A nanobody against the ribonuclease P protein component

We start with a nanobody that rests its three binding loops against a helix and the neighboring strands of its target, the ribonuclease P protein component from a Gammaproteobacteria bacterium. Nothing here is measured in the laboratory: every structure and every effect on binding is a computational prediction.

The target sequence is: MVAEWSFPRTRKLRKPDEFGRVYRDNQHRVRGQYFTVLAFSRFREVDNNCAGDTIRQSIGVTRLGVVVSKKVSKLAVQRNRIKRLIRESFRHQDFLPKGVDFVVIAKPKASQASNEQLVKELTDLWKKVHRRCATYSSP

The starting nanobody is: QVQLVESGGGLVQAGGSLRLSCAASGSIGDDLYMGWYRQAPGKQRELVAAIFGFELTEYADSVKGRFTLSRDNAKNTVYLQMNSLKPEDTAVYYCNVNDDRSYWGQGTQVTVSS

Here is the predicted structure of the unmutated complex.
Amino acid sequence: MVAEWSFPRTRKLRKPDEFGRVYRDNQHRVRGQYFTVLAFSRFREVDNNCAGDTIRQSIGVTRLGVVVSKKVSKLAVQRNRIKRLIRESFRHQDFLPKGVDFVVIAKPKASQASNEQLVKELTDLWKKVHRRCATYSSP
Amino acid sequence: QVQLVESGGGLVQAGGSLRLSCAASGSIGDDLYMGWYRQAPGKQRELVAAIFGFELTEYADSVKGRFTLSRDNAKNTVYLQMNSLKPEDTAVYYCNVNDDRSYWGQGTQVTVSS
């Protein structure tokens, strides 16, 4: 049994409306040859002073939704291979920001790529999306 | 760059049906959110229905069970089948695609007479 590195249900997007939120309202979209990564930062509004002003705070755990459709491959084994590579790449990203819902979408070309090609691109895309999520403050 | 062309609007009696089409030109990826919004006079534009991924859909509560969204990927076209139309459905219907930016069609008028 895989313990702390497992991909628990609380870290997965499941409901269509959760995916829809990310597709519709993502703040960041990073595209590669084989994948697109969408990022939606979740916030809650909090009154922080007597004047009733509100601010936003990132909340909750970072989650992942994976989209590998039959247009990528009709073979379930191939779709499952790509899904596993996406999930493994996410699990190894120790410094992704908190409170973000990510959706990773495989493109049809991904079915013909090697594991090495897919992992290389996923690593690059995670770096790009992390940088974009981190660039809030003004210099 | 994406251009969107809506068609299929018109005048129909309450209880009738219409089918809207939104054809997209230019480069379109499979990772898009495509949908329909509507705007009645004096009201804000509201989501009607959207399709994302290949088969996931969402609908406004006011149209669930009456409207059906579908996509023809070979034609880069999204369809909205509108059944059991009500006068409250009267609005300009806009096609929307969210890609590198938000793209909107010119809108098509739907008028439902009582």

Residues are numbered sequentially along each chain, with no antibody numbering scheme. Against the target's helix, the nanobody places Tyr33 from CDR1 and Phe52 and Leu56 from CDR2, which between them cover the target's Phe19, Gly20, Tyr23 and Arg24. On the strands, the nanobody's Asp31 and Asp99 form salt bridges, both with the target's Arg31 and the latter with Arg29 too. Its Phe54 reaches a target loop at Ser69 and Lys71.

In each round, a script makes substitutions in the best nanobody so far, which we call the template, and we compare the variant with it.

Round one is D31G/Y33V, both in CDR1. Asp31 pairs with the target's Arg31, hydrogen-bonds to Thr36 and lies against Ile105, while Tyr33 rests on Tyr23 and Arg24. The variant is inferior by the score, and it has no reliable pose from which to read contacts. Glycine removes a charge and valine removes a broad ring, so either loss could be responsible.

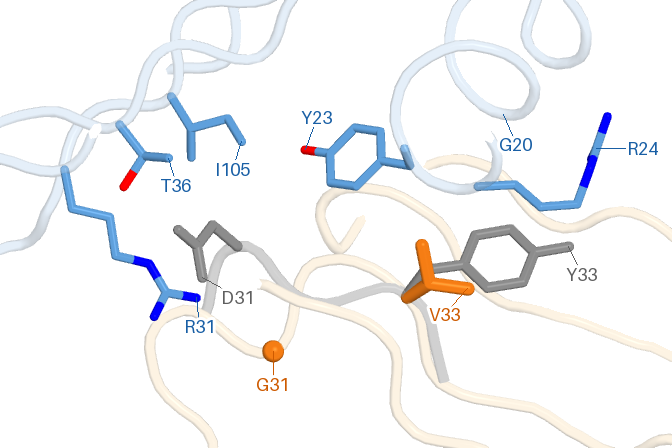
D31G/Y33V laid onto the template's pose near the target's Tyr23, Arg24, Arg31 and Thr36, with old side chains gray, new ones orange and target residues blue. Each close-up shows one of several predicted models, with close polar atoms joined by dashes; the text counts only contacts that most of the models share.

Round two makes the single substitution Y33D, exchanging the ring that covers the target's Tyr23 and Arg24 for a small acid. By the score, this is far inferior, and the complex cannot be placed with confidence. An acid near an arginine sounds attractive, but aspartate is short and costly to take out of water. The position probably needs a surface to lay against the helix more than it needs a charge.

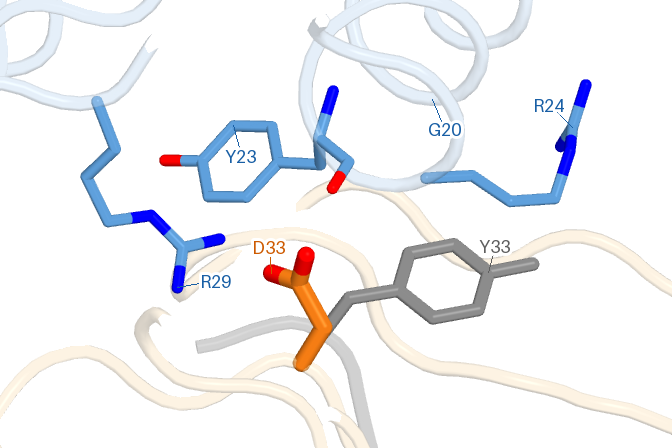
Y33D laid onto the template's pose, beside the target's Gly20, Tyr23, Arg24 and Arg29.

In round three we move to CDR2 with F52M/G53V. Phe52 sits on the target's Phe19, Gly20 and Tyr23, and Gly53 just grazes Tyr23. The result is inferior to the template, with an uncertain pose. A glycine in a helix leaves a shallow spot that suits a flat ring, and flexible methionine may fill it less well. Valine could also crowd the loop, and we cannot separate the two effects.

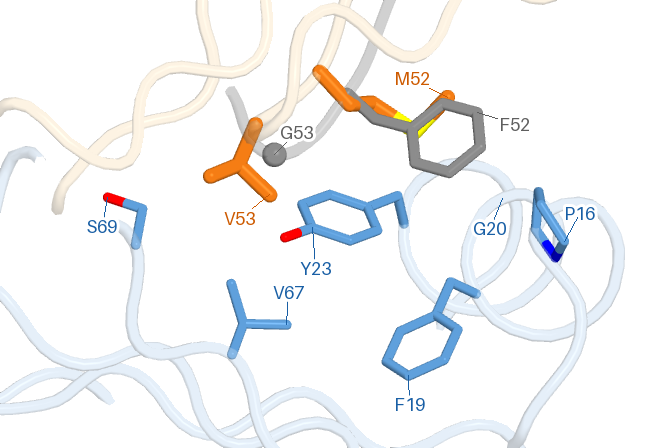
F52M/G53V with the target's Phe19, Gly20, Tyr23 and Val67.

Round four, Y33V/F52W, shrinks one ring and enlarges the other. Together, the original two cover the target's helix from Phe19 to Arg24. The score ranks the variant inferior, and no dependable binding arrangement emerges. Extra bulk at one position apparently does not make up for less at the other, though tryptophan may be a problem in itself.

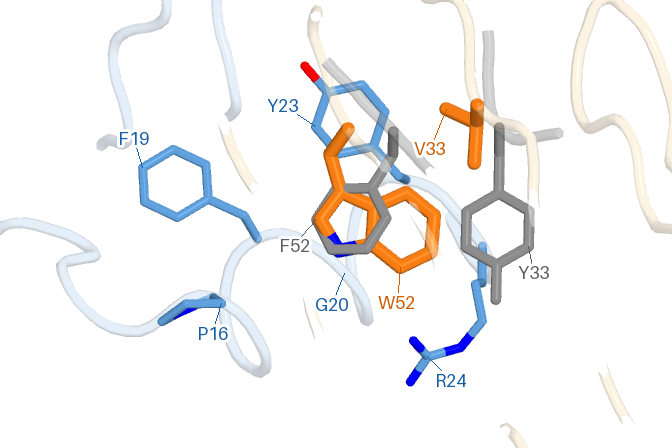
Y33V/F52W facing the target's Phe19, Gly20, Tyr23 and Arg24.

Round five combines F52W/D99S. Phe52 is the ring over the target's Gly20, while Asp99, in CDR3, forms salt bridges with Arg29 and Arg31 and a backbone hydrogen bond to Arg29. This pair is inferior by the score, and its pose is unresolved. The larger ring may not fit, or serine may be a poor replacement for the acid; this round alone cannot say.

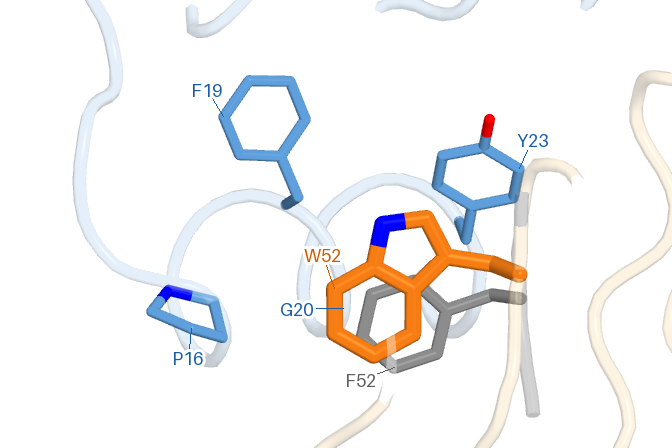
The F52W substitution beside the target's Pro16, Phe19, Gly20 and Tyr23.

Round six tests D30T, at a CDR1 residue that only brushes the target's Pro108. The variant comes out inferior and loses its confident pose. So light a contact does not explain that. Aspartate might help shape the loop, or its charge might suit this basic target from a distance.

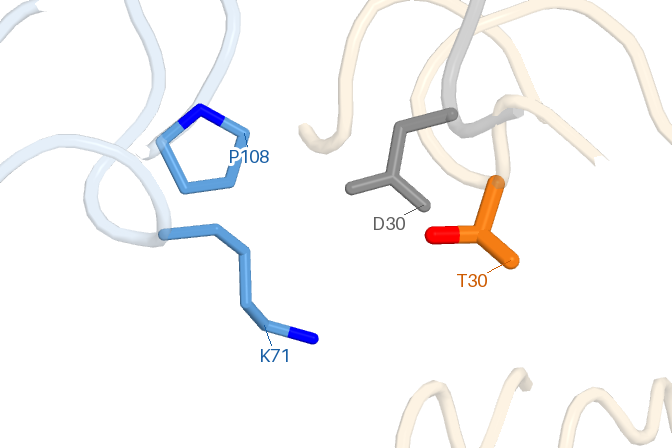
D30T near the target's Lys71 and Pro108.

Round seven is D99T alone, which takes away the acid paired with the target's Arg29 and Arg31. It is superior by the score and becomes the template. Thr99 has neither salt bridge, but it keeps the backbone hydrogen bond to Arg29. Around it, the nanobody's Asp31 now lies against Arg29, Asn98 gains a hydrogen bond to that arginine, and Asp30 meets Lys107, although Asp31 loses its bond to Thr36.

Those salt bridges, then, are dispensable in the model. Exposed ion pairs often contribute little, because water already serves both partners well. Threonine also favors an extended backbone, which may suit a residue bonding to a target strand.

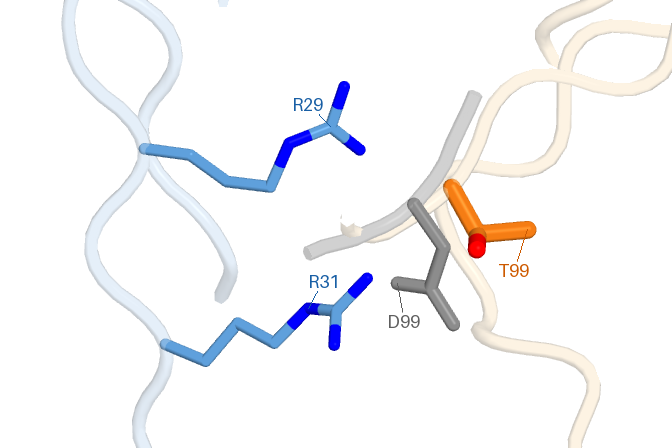
D99T beside the target's Arg29 and Arg31.

Round eight applies Y33E/E58N to this template. Here Tyr33 covers the target's Gly20, Tyr23 and Arg24 and hydrogen-bonds to the arginine, which also forms a salt bridge with Glu58 of CDR2. The score puts this variant far below the template, inferior and without a trustworthy pose. That echoes Y33D and suggests that a longer acid is no substitute for the ring either, though losing the Glu58 salt bridge may contribute.

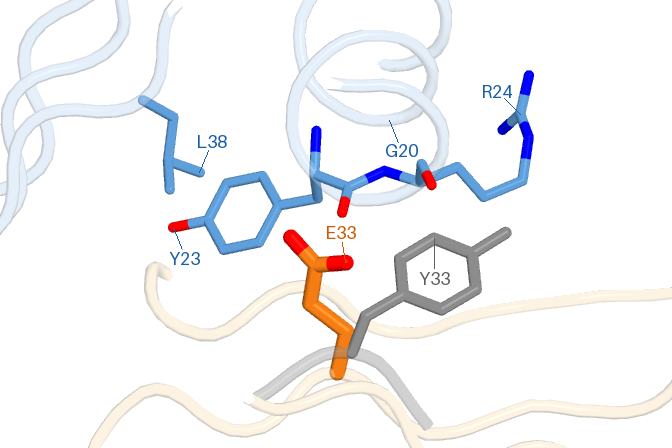
Y33E laid onto the template's pose, with the target's Gly20, Tyr23, Arg24 and Leu38.

For round nine we have E55H, at a CDR2 residue in marginal contact with the target's Ser69. The substitution proves inferior by the score. His55 makes no consistent contact with the target, which tells us little about the cause. As with D30T, a peripheral acid is gone, and the nearby target loop carries Lys70 and Lys71, so weaker long-range attraction is one possibility.

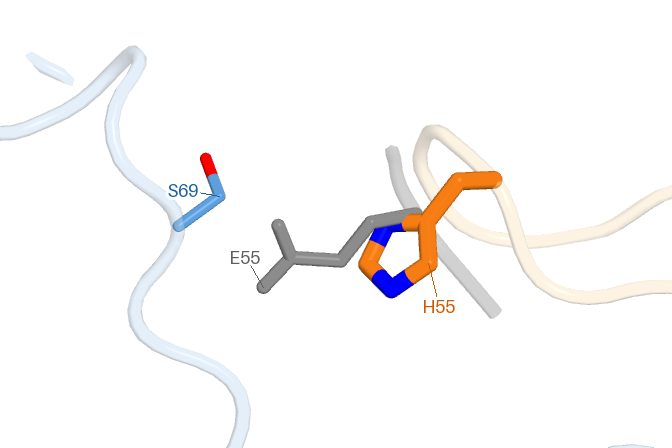
E55H and the target's Ser69.

Round ten introduces two tryptophans, D31W/F52W. In the template, Asp31 pairs with both Arg29 and Arg31 of the target and touches Thr36, while Phe52 holds its place on the helix. This design is far inferior by the score, and its placement is unreliable. The likely costs are lost charge pairing on the strands and too much bulk at either site. Every variant with Trp52 has now fallen short, but always with a second substitution alongside.

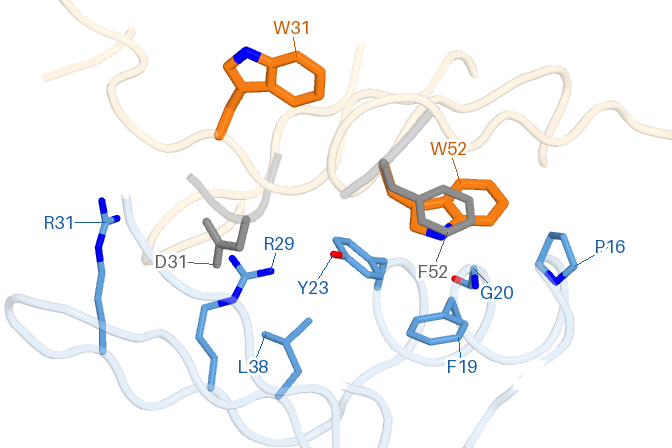
D31W/F52W with the target's Phe19, Gly20, Tyr23, Arg29 and Arg31.

Round eleven is F54Y/N98R. Phe54 lies against the target's Ser69 and Lys71, and Asn98, in CDR3, hydrogen-bonds to Arg29 and to the backbone of Arg24. The score finds the pair superior, so both substitutions enter the template. Tyr54 keeps the contact with Lys71, though not with Ser69. Arg98 retains the bond to the Arg24 backbone, packs against that residue, and adds hydrogen bonds to Asn26, including its backbone.

Arginine's reach and multiple hydrogen-bond donors suit the carbonyl oxygens exposed where a helix ends. That may outweigh having its positive charge close to the target's Arg29. Still, the two substitutions arrive together, and neither can claim the gain alone.

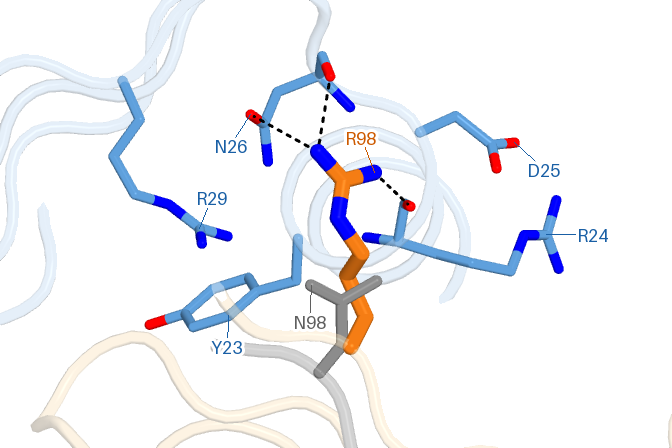
N98R among the target's Tyr23, Arg24, Asp25, Asn26 and Arg29.

Round twelve brings Y33W/Y54L, replacing the tyrosine on the target's Gly20, Tyr23 and Arg24 and the tyrosine on Lys71. The outcome is inferior by the score. Yet Trp33 and Leu54 touch the same residues as their predecessors, and the nanobody's Asp31 even gains a backbone hydrogen bond to Arg29. The contacts do not account for the decline. Perhaps leucine is a poorer partner for lysine, whose positive charge interacts favorably with an aromatic face.

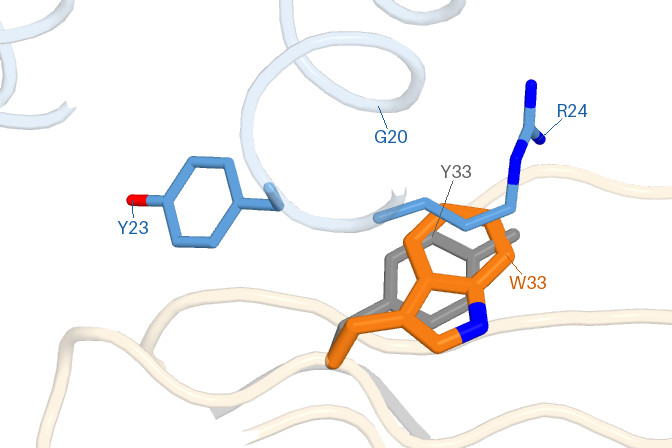
Y33W against the target's Gly20, Tyr23 and Arg24.

Round thirteen tries L32T/Y33W. Leu32, in CDR1, scarcely reaches the target's Tyr23, and Tyr33 covers its usual stretch of helix. By the score, the variant is about level with the template, which we keep. Thr32 stays peripheral, Trp33 preserves the packing, and the backbone bond from Asp31 to the target's Arg29 appears again. A larger ring seems tolerable at position 33. That casts some suspicion on Leu54 in the previous round, although Thr32 could be masking a cost of tryptophan here.

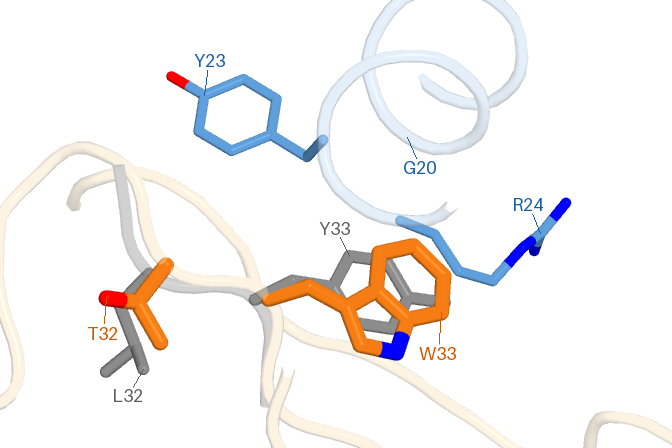
L32T/Y33W near the target's Gly20, Tyr23 and Arg24.

In round fourteen, the substitutions are F52Y/G53F. Phe52 now contacts the target's Pro16 as well as Phe19, Gly20 and Tyr23, and Gly53 remains at the edge of Tyr23. The variant is far inferior by the score, with no convincing pose. The added hydroxyl may lack a partner on this nonpolar patch, or a ring may not fit where glycine stood. Both variants that give position 53 a side chain fare poorly, but both also alter Phe52.

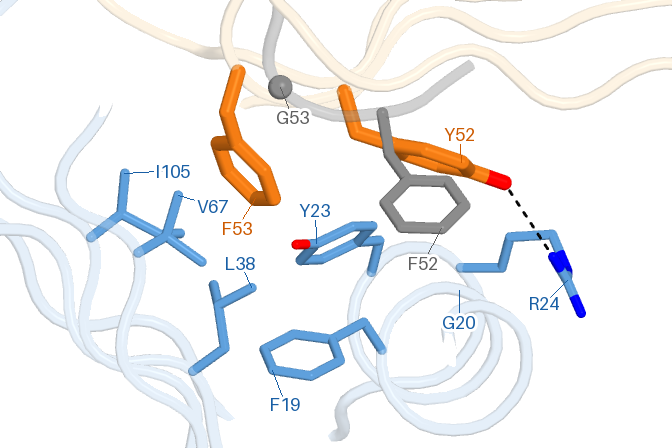
F52Y/G53F with the target's Phe19, Gly20, Tyr23, Val67 and Ile105.

Round fifteen is L32T/M34V, on either side of Tyr33. Leu32 barely meets the target's Tyr23, and Met34 has no steady contact with the target. This variant is superior by the score and takes over as the template. Thr32 only skims Tyr23 and Arg29, and Val34 makes no lasting contact either. The gains appear at the nanobody's Asp31, which adds the backbone hydrogen bond to Arg29 and recovers its bond to Thr36. The two beta-branched residues may settle CDR1 into a more suitable shape, though their separate contributions are unknown.

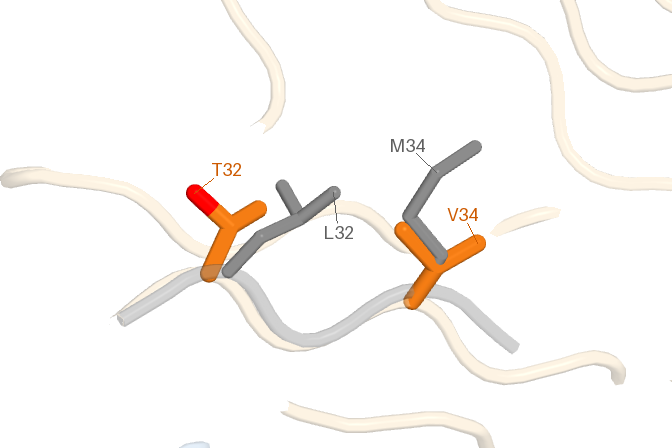
L32T/M34V, with no target residue close enough to be drawn.

That is the best design overall. It carries L32T/M34V/F54Y/N98R/D99T, has a confidently predicted interface, and is far superior to the starting nanobody by the score.

Its sequence is: QVQLVESGGGLVQAGGSLRLSCAASGSIGDDTYVGWYRQAPGKQRELVAAIFGYELTEYADSVKGRFTLSRDNAKNTVYLQMNSLKPEDTAVYYCNVRTDRSYWGQGTQVTVSS

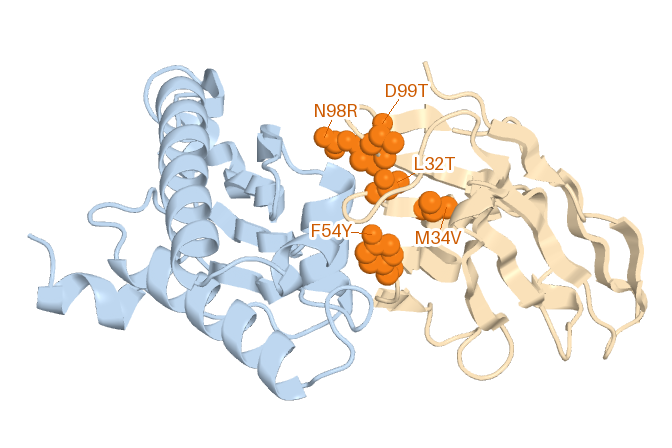
The whole final complex, with the target pale blue, the nanobody pale orange and the side chains that differ from the start as orange spheres.

So what does this target want? On its helix, from Pro16 to Arg24, the predictions favor two aromatic side chains from the binder: tyrosine at 33, where tryptophan seems tolerated, and phenylalanine at 52, with glycine beside it. At the end of that helix they favor Arg98, bonding to the target's Arg24 and Asn26, together with Tyr54 against Lys71.

On the strands, the favored design pairs the target's Arg29 and Arg31 with the binder's Asp31 and Asp100, while neutral Thr99 supplies a backbone hydrogen bond. Thr32 and Val34 seem to help, as a pair, by supporting CDR1.

The predictions argue against an acid at binder position 33 and against the tested replacements of the peripheral Asp30 and Glu55. Less firmly, because those substitutions came in pairs, they also discourage valine at 33, leucine at 54, and replacing Asp31, Phe52 or Gly53. For predicted binding, the pattern is to keep rings on the helix and acids near the basic residues, without assuming that every salt bridge earns its place.